# Fitting a helical minibinder to an IS200-like transposase

A histidine sits on a strand of our target, in a surface otherwise rich in arginine and lysine. The target is a transposase IS200-like domain-containing protein from Marinifilaceae, and the starting design is a 65-residue minibinder that lays two helices across this site.

Target sequence: MKNRKSVRKPNHDYSEPGWYFITISTKEKEPFFGNIVDGEVQLSAIGKQAEKFWRNIAIYNKHVELGEFVIMPDHIHGIIGIVANRSDLAPGNRKDVAVGDYKDVALQRPYDTIKNQHMSSIAPKSGSLSVVIRSYKSALTKWCRQNGYFLFDWLPRFHDRIIRDQSEFDRIEEYIRKNPERYHTVRT

Starting binder: MEDLRRILADLADDIAEVAGEVRDMIESGDYEEEDLKDQIEFLGRLIPTYPDVYEFYEEEKAKEQ

Predicted structure:
């Protein structure tokens, strides 16, 4: 079955809608999510939950579409589309990924900065990429703690790159799909 | 192949940007030690992606021949 998505190149500085290539990583390259056997990922219990929660991103975020993804032993690659009110996506600049968000991601707490009182009535826009990723990382960390996996930890921050056109989209999908076959240890 | 070259160039640019952020943190002196350590680790996870993507790129090029 073809998983074909329409990708729109930004004409100008549209900052929030877009398709993004995402990488998030475990701390210290720990292979919490499983291992590779014969070019295929054998997911651990944590890895199976990480996959389940990734699929739930689009269920709980109505402005998000999911593309291809893979749960690797020590990282996740995925394609995430941020949409406003349409099927179309436009790549934007990085206005929705602020430098100050790194500390919030690393803290693992609920977003209690709301208790610190918005000085304005403006809440963070629902569906922004960094909100989506932080929520996902928090949910898995919480599940891990509740289920006795106390050593699980994320490397703070994530890598993202806007996908500019259908050609890039198709190549990134293939890269993701072939990741297990091409896996190599980066420990040395 | 223009799209593959763009992807590789973007990754190199991202590596350079994160390296610059590490430099700026050190020069400012206004950082928590753990935050600097985490940022250096983030850079260290990004750098090996370049040869991995380059190798993928070479494989794709061979198929197009």
């Amino acid at each position: 079955m073809k998983n074909r998505k329409s990708v729109r190149k930004p004409n100008h500085d549209y900052s929030e809608p877009g398709w993004y290539f995402i990488t998030i990583s475990t701390k210290e390259k720990e292979p919490f999510f499983g291992n590779i056997v014969d070019g295929e990922v054998q997911l651990s219990a944590i890895g199976k939950q990480a996959e389940k929660f990734w699929r739930n991103i689009a269920i709980y975020n109505k402005h998000v579409e999911l593309g291809e993804f893979v749960i690797m032993p020590d990282h996740i690659h995925g394609i995430i589309g941020i949409v406003a009110n349409r099927s179309d996506l436009a790549p934007g600049n990085r206005k929705d990924v602020a430098v100050g968000d790194y500390k919030d991601v690393a803290l693992q707490r609920p977003y209690d900065t709301i208790k610190n009182q918005h000085m304005s009535s403006i809440a963070p826009k629902s569906g922004s990429l960094s909100v989506v990723i932080r929520s996902y990382k928090s949910a898995l960390t919480k599940w891990c703690r509740q289920n006795g996996y106390f050593l699980f930890d994320w490397l703070p921050r994530f890598h993202d790159r806007i996908i500019r056109d259908q050609s890039e989209f198709d190549r990134i999908e293939e890269y993701i799909r072939k990741n297990p076959e091409r896996y190599h240890t980066v420990r040395t | 192949m223009e799209d593959l070259r763009r992807i590789l160039a973007d990754l190199a640019d991202d590596i350079a940007e994160v390296a610059g952020e590490v430099r700026d943190m050190i020069e400012s002196g206004d950082y928590e030690e753990e935050d600097l350590k985490d940022q250096i680790e983030f850079l260290g996870r990004l750098i090996p992606t370049y040869p991995d993507v380059y190798e993928f790129y070479e494989e794709e090029k061979a198929k197009e021949q």

All structures and outcomes here are computed predictions, untested by experiment. Each mutant carries replacements in the binder and is compared with the working design, the best one so far.

## 1. E32->Q/L46->Y

With E32->Q/L46->Y, predicted affinity for the target drops sharply. Binder L46, on helix 2, rests against target H159, while loop residue E32 has no lasting partner. The mutant cannot be placed reliably. Tyrosine may be too bulky beside the histidine, though the pair does not isolate it.

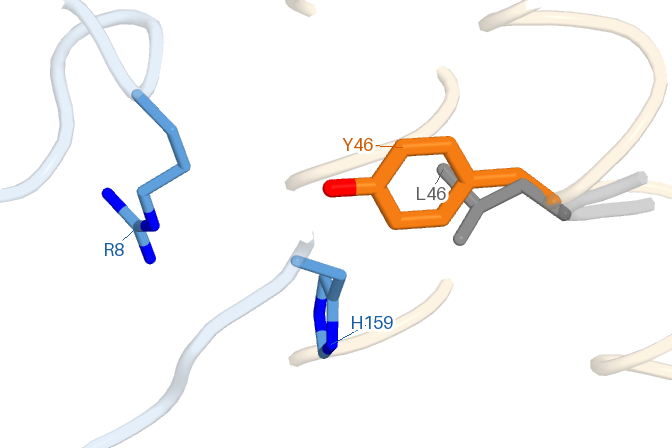
L46->Y near target R8 and H159, with the old side chain gray, the new one orange and target residues blue. Throughout, dashed lines are the polar contacts of just the one model drawn; a bond that most other predictions lack is treated as absent in the text.

## 2. E59->D/E64->T

Introducing E59->D/E64->T is expected to lower binding. These glutamates, late in helix 2, form salt bridges with target R182 and R171, respectively. Aspartate shortens the reach and threonine removes the charge, so either bridge could suffer, but the mutant's own contacts are uncertain.

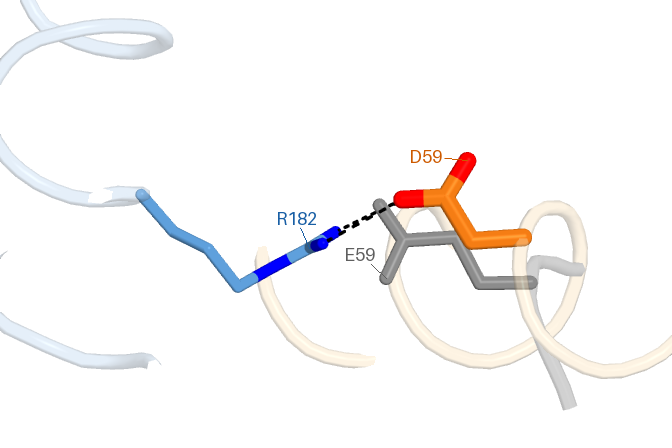
E59->D beside target R182.

## 3. D10->K

D10->K comes with a predicted loss of affinity. On helix 1, D10 pairs with target R161 and R164, and no dependable binding mode emerges for the lysine version. Putting a positive charge beside those arginines probably costs more than is saved by removing an acid near target E168.

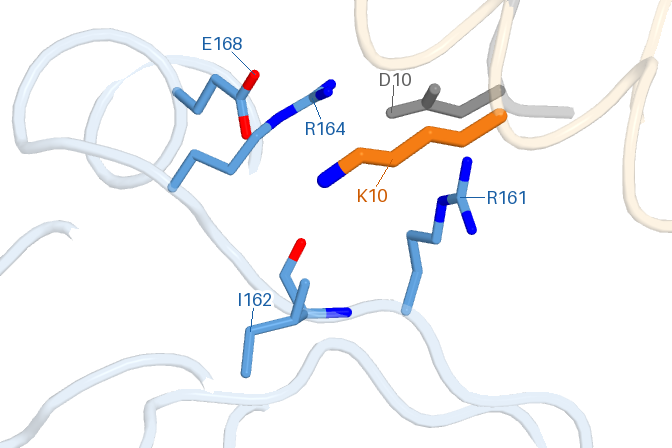
D10->K, laid onto the earlier design's pose, with target R161, I162, R164 and E168.

## 4. L46->Y/E60->D

The computed effect of L46->Y/E60->D on binding is strongly negative. The binder gives up the leucine against target H159 and shortens the helix 2 acid that reaches target R171, leaving its position unresolved. Both mutants with Y46 fare very poorly, which casts suspicion on the tyrosine without proving the case.

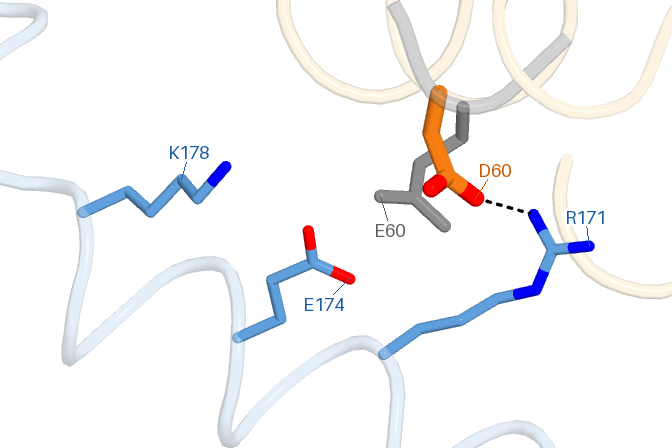
E60->D with target R171, E174 and K178.

## 5. E60->Q

The E60->Q mutant appears to have higher modelled affinity than the working design. Binder E60 bridges to target R171 but also lies near the negative target E174, whereas neutral glutamine only grazes both. Relief of that repulsion may help here, as may a new salt bridge from binder K37 to target E28. Binder R45 loses contact with target L155. Q60 is carried forward.

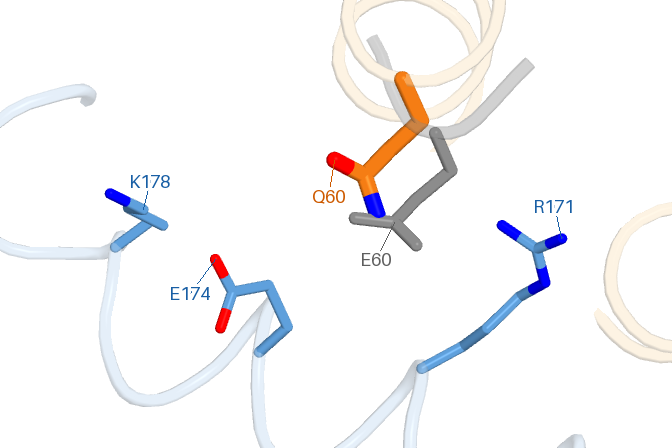
E60->Q with target R171, E174 and K178.

## 6. I7->V/E34->L

With I7->V/E34->L, affinity is predicted to fall steeply. I7 on helix 1 nestles against target E168 and I172, and E34 on helix 2 now pairs with target K27. Valine offers less nonpolar surface and leucine cannot form a salt bridge. Either could matter, and there is no trustworthy complex to tell them apart.

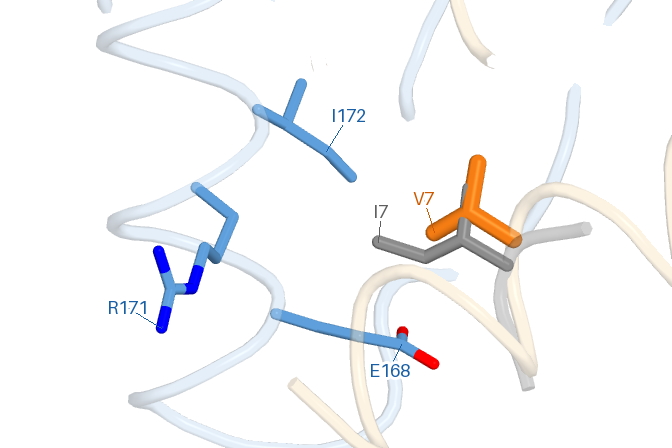
I7->V among target E168, R171 and I172.

## 7. F56->Y

Introducing F56->Y greatly lowers predicted binding. This helix 2 ring lies against target E174, Y175, K178 and R182. Tyrosine adds just a hydroxyl, yet the binder no longer settles convincingly. Perhaps the site lacks room for that oxygen, or buries it without a hydrogen bond partner.

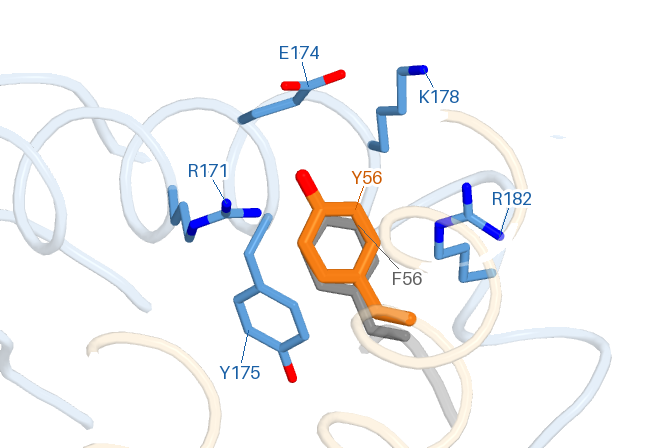
F56->Y with target R171, E174, Y175, K178 and R182.

## 8. D10->E/L11->Y

For D10->E/L11->Y, the prediction flags a large affinity loss. Binder D10 bridges target R161 and R164, with a backbone hydrogen bond to the former, while its neighbor L11 skims target H159. The new arrangement is unclear. A longer acid might misalign the bridges, or the large ring might crowd the interface.

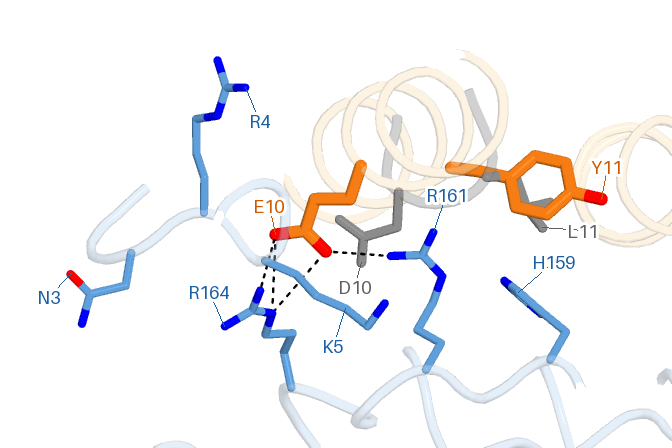
D10->E/L11->Y with target residues including H159, R161 and R164.

## 9. E55->Y/E64->F

The modelled effect of E55->Y/E64->F on binding is negative. Both helix 2 acids are peripheral in the working design: E55 brushes target R182 and V186, and E64 brushes target R171. Y55 only grazes the same R182, and F64 finds no stable partner. The rings seem to add little while sacrificing charge that suits a basic surface.

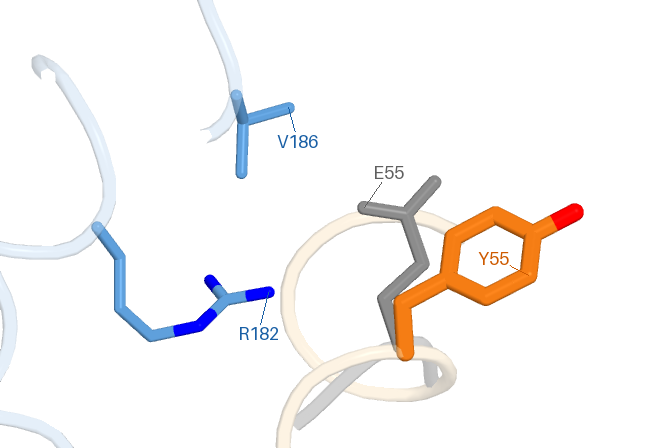
E55->Y near target R182 and V186.

## 10. F42->A

The F42->A mutant's predicted affinity is far lower than the working design's. From helix 2, F42 lies along target L155, R157, F158 and H159. Alanine's methyl group cannot cover that stretch, and the mutant has no clear placement. This lone replacement suggests that the ring is an anchor.

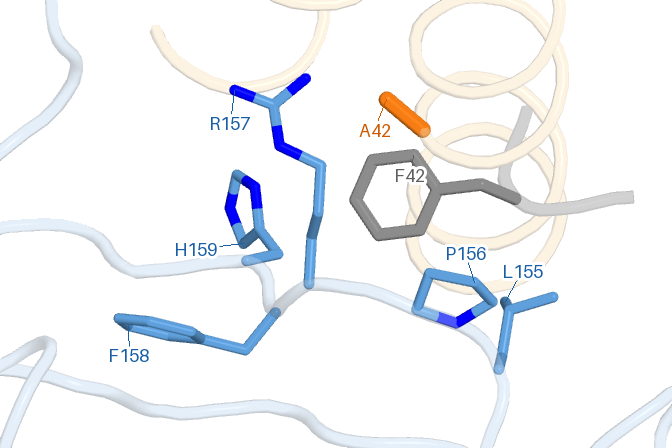
F42->A against target L155, P156, R157, F158 and H159.

## 11. E34->N/D38->P

With E34->N/D38->P, affinity is expected to decrease greatly. Both binder acids pair with target K27, and D38 also touches target P156. The replacements remove both charges, and proline, lacking a backbone amide hydrogen, may distort helix 2. The resulting complex is too uncertain to separate these effects.

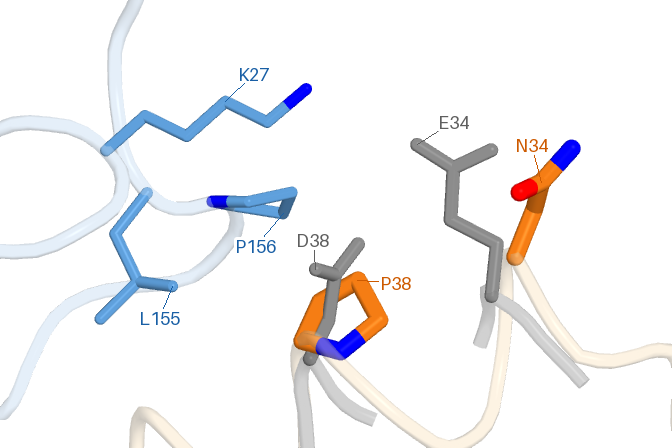
E34->N/D38->P with target K27, L155 and P156.

## 12. E34->A/E64->Q

Introducing E34->A/E64->Q lowers computed binding. A34 loses the salt bridge to target K27, and Q64 loses a faint contact with target R171. Binder R45 gains a hydrogen bond to target S25, apparently too little to compensate. The missing bridge is a plausible cause, though it is not tested alone.

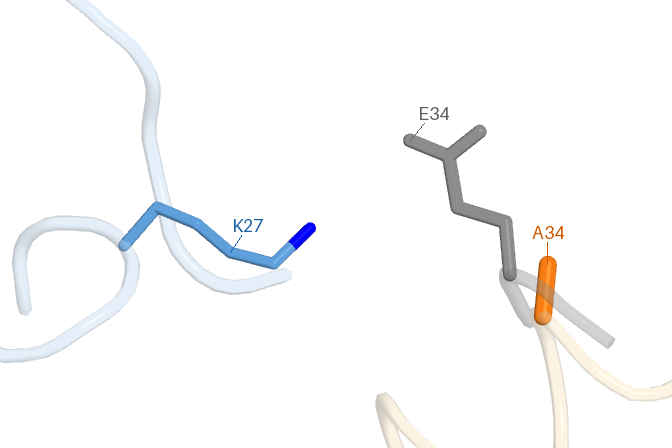
E34->A beside target K27.

## 13. P48->E/T49->L

P48->E/T49->L comes with a large predicted affinity gain. Neither original helix 2 residue steadily engages the target. Now E48 forms a salt bridge with target K29, and L49 lightly touches target T23, H77, H159 and Y175.

Elsewhere, binder Q39 gains a hydrogen bond to target R157 and binder R45 settles against target S25, while the bridge from binder K37 to target E28 disappears. Glutamate and leucine also favor helices more than proline and threonine do, so a steadier backbone may contribute. Both replacements join the working design.

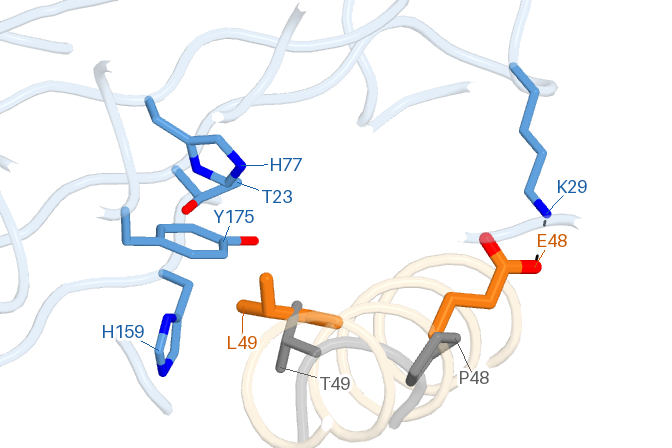
P48->E/T49->L with target T23, K29, H77, H159 and Y175.

## 14. I26->L/Q39->N

The predicted effect of I26->L/Q39->N on binding is positive. Position 26 on helix 1 makes no lasting target contact in either form, and N39 on helix 2 keeps glutamine's hydrogen bond to target R157. The contacts do not explain the gain. Both replacements are kept.

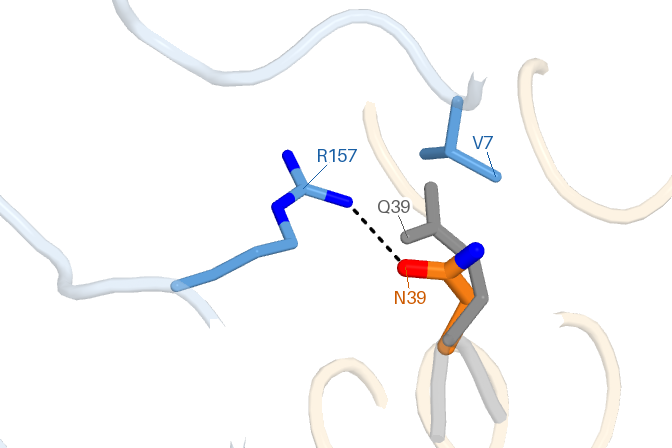
Q39->N near target V7 and R157.

## 15. P51->L/V53->M

The P51->L/V53->M mutant shows higher computed affinity than the working design. On helix 2, position 51 stays clear of the target, and M53 leans on target Y175 as valine does. Binder L49 now rests against that tyrosine too, and binder I7 reaches target R161.

Binder D14 loses its bridge to the same arginine, while binder R6 no longer sits near the like charge of target R164. Removing proline and adding flexible methionine may let the helices seat better. Both replacements go forward.

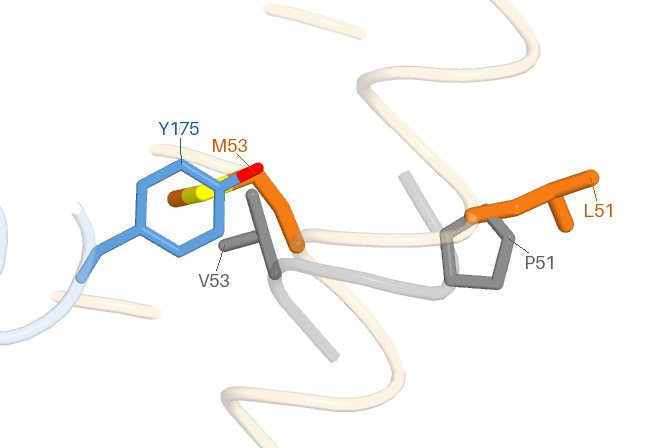
P51->L/V53->M with target Y175.

## 16. Q60->E

With Q60->E, predicted affinity stays about the same. Restoring glutamate swaps a hydrogen bond to target R171 for a salt bridge. No close approach to target E174's charge appears this time, so glutamine's earlier advantage may depend on its surroundings. The working design keeps Q60.

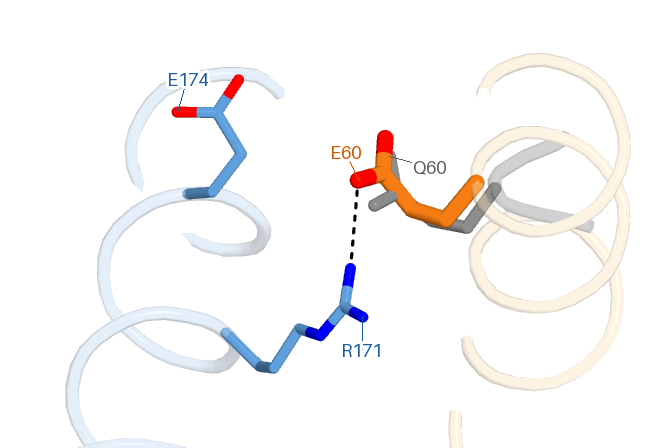
Q60->E beside target R171 and E174.

## 17. I7->F/Q60->E

Introducing I7->F/Q60->E is expected to leave binding essentially intact. F7 keeps isoleucine's contacts with target R161 and I172 and trades target E168 for F21, while E60 again bridges to target R171.

Binder L49 also reaches target F21, and binder D14 regains its bridge to target R161. However, binder R6 loses packing against target E168 and returns near target R164. These shifts may cancel out, and neither replacement is kept.

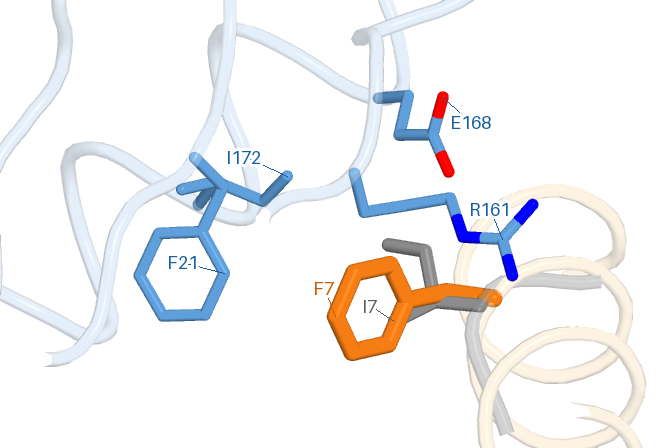
I7->F among target F21, R161, E168 and I172.

## What this target wants

The best design overall is mutant 15, predicted to bind far better than the start. It carries I26->L/Q39->N/P48->E/T49->L/P51->L/V53->M/E60->Q.

Final binder: MEDLRRILADLADDIAEVAGEVRDMLESGDYEEEDLKDNIEFLGRLIELYLDMYEFYEEQKAKEQ

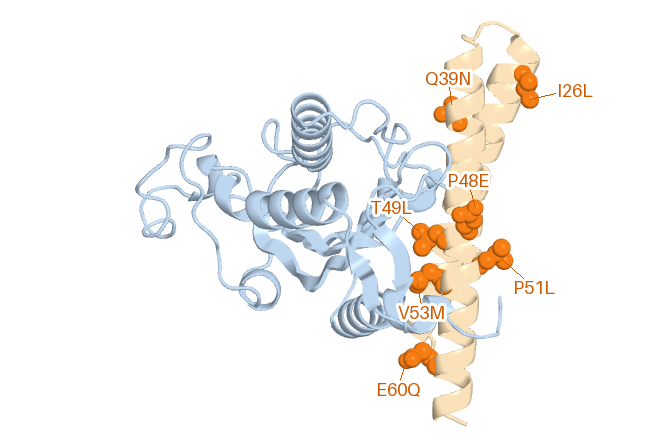
The final complex, with the target pale blue, the binder pale orange and side chains that differ from the start as orange spheres.

The predictions favor nonpolar side chains of well-matched size. Binder F42 covers the target loop leading into H159, and binder F56 fits beside target Y175. Single replacements support phenylalanine at both. Binder L46 meets the histidine, with L49 and M53 against the tyrosine. Binder position 7, facing target I172, accommodates isoleucine or phenylalanine.

Around these, the predictions favor acids facing the target's basic residues. The clearest case is binder D10 with target R161 and R164. Paired replacements also support binder E34 and D38 at target K27, binder E48 at target K29, and binder E59 at target R182. In the final design, position 60 can be glutamine or glutamate.

The predictions argue against a positive charge at binder position 10, a small residue at 42, and tyrosine at 56 or, probably, 46. They also lean against stripping the outer acids or having proline in helix 2, although every proline change here comes with a second replacement.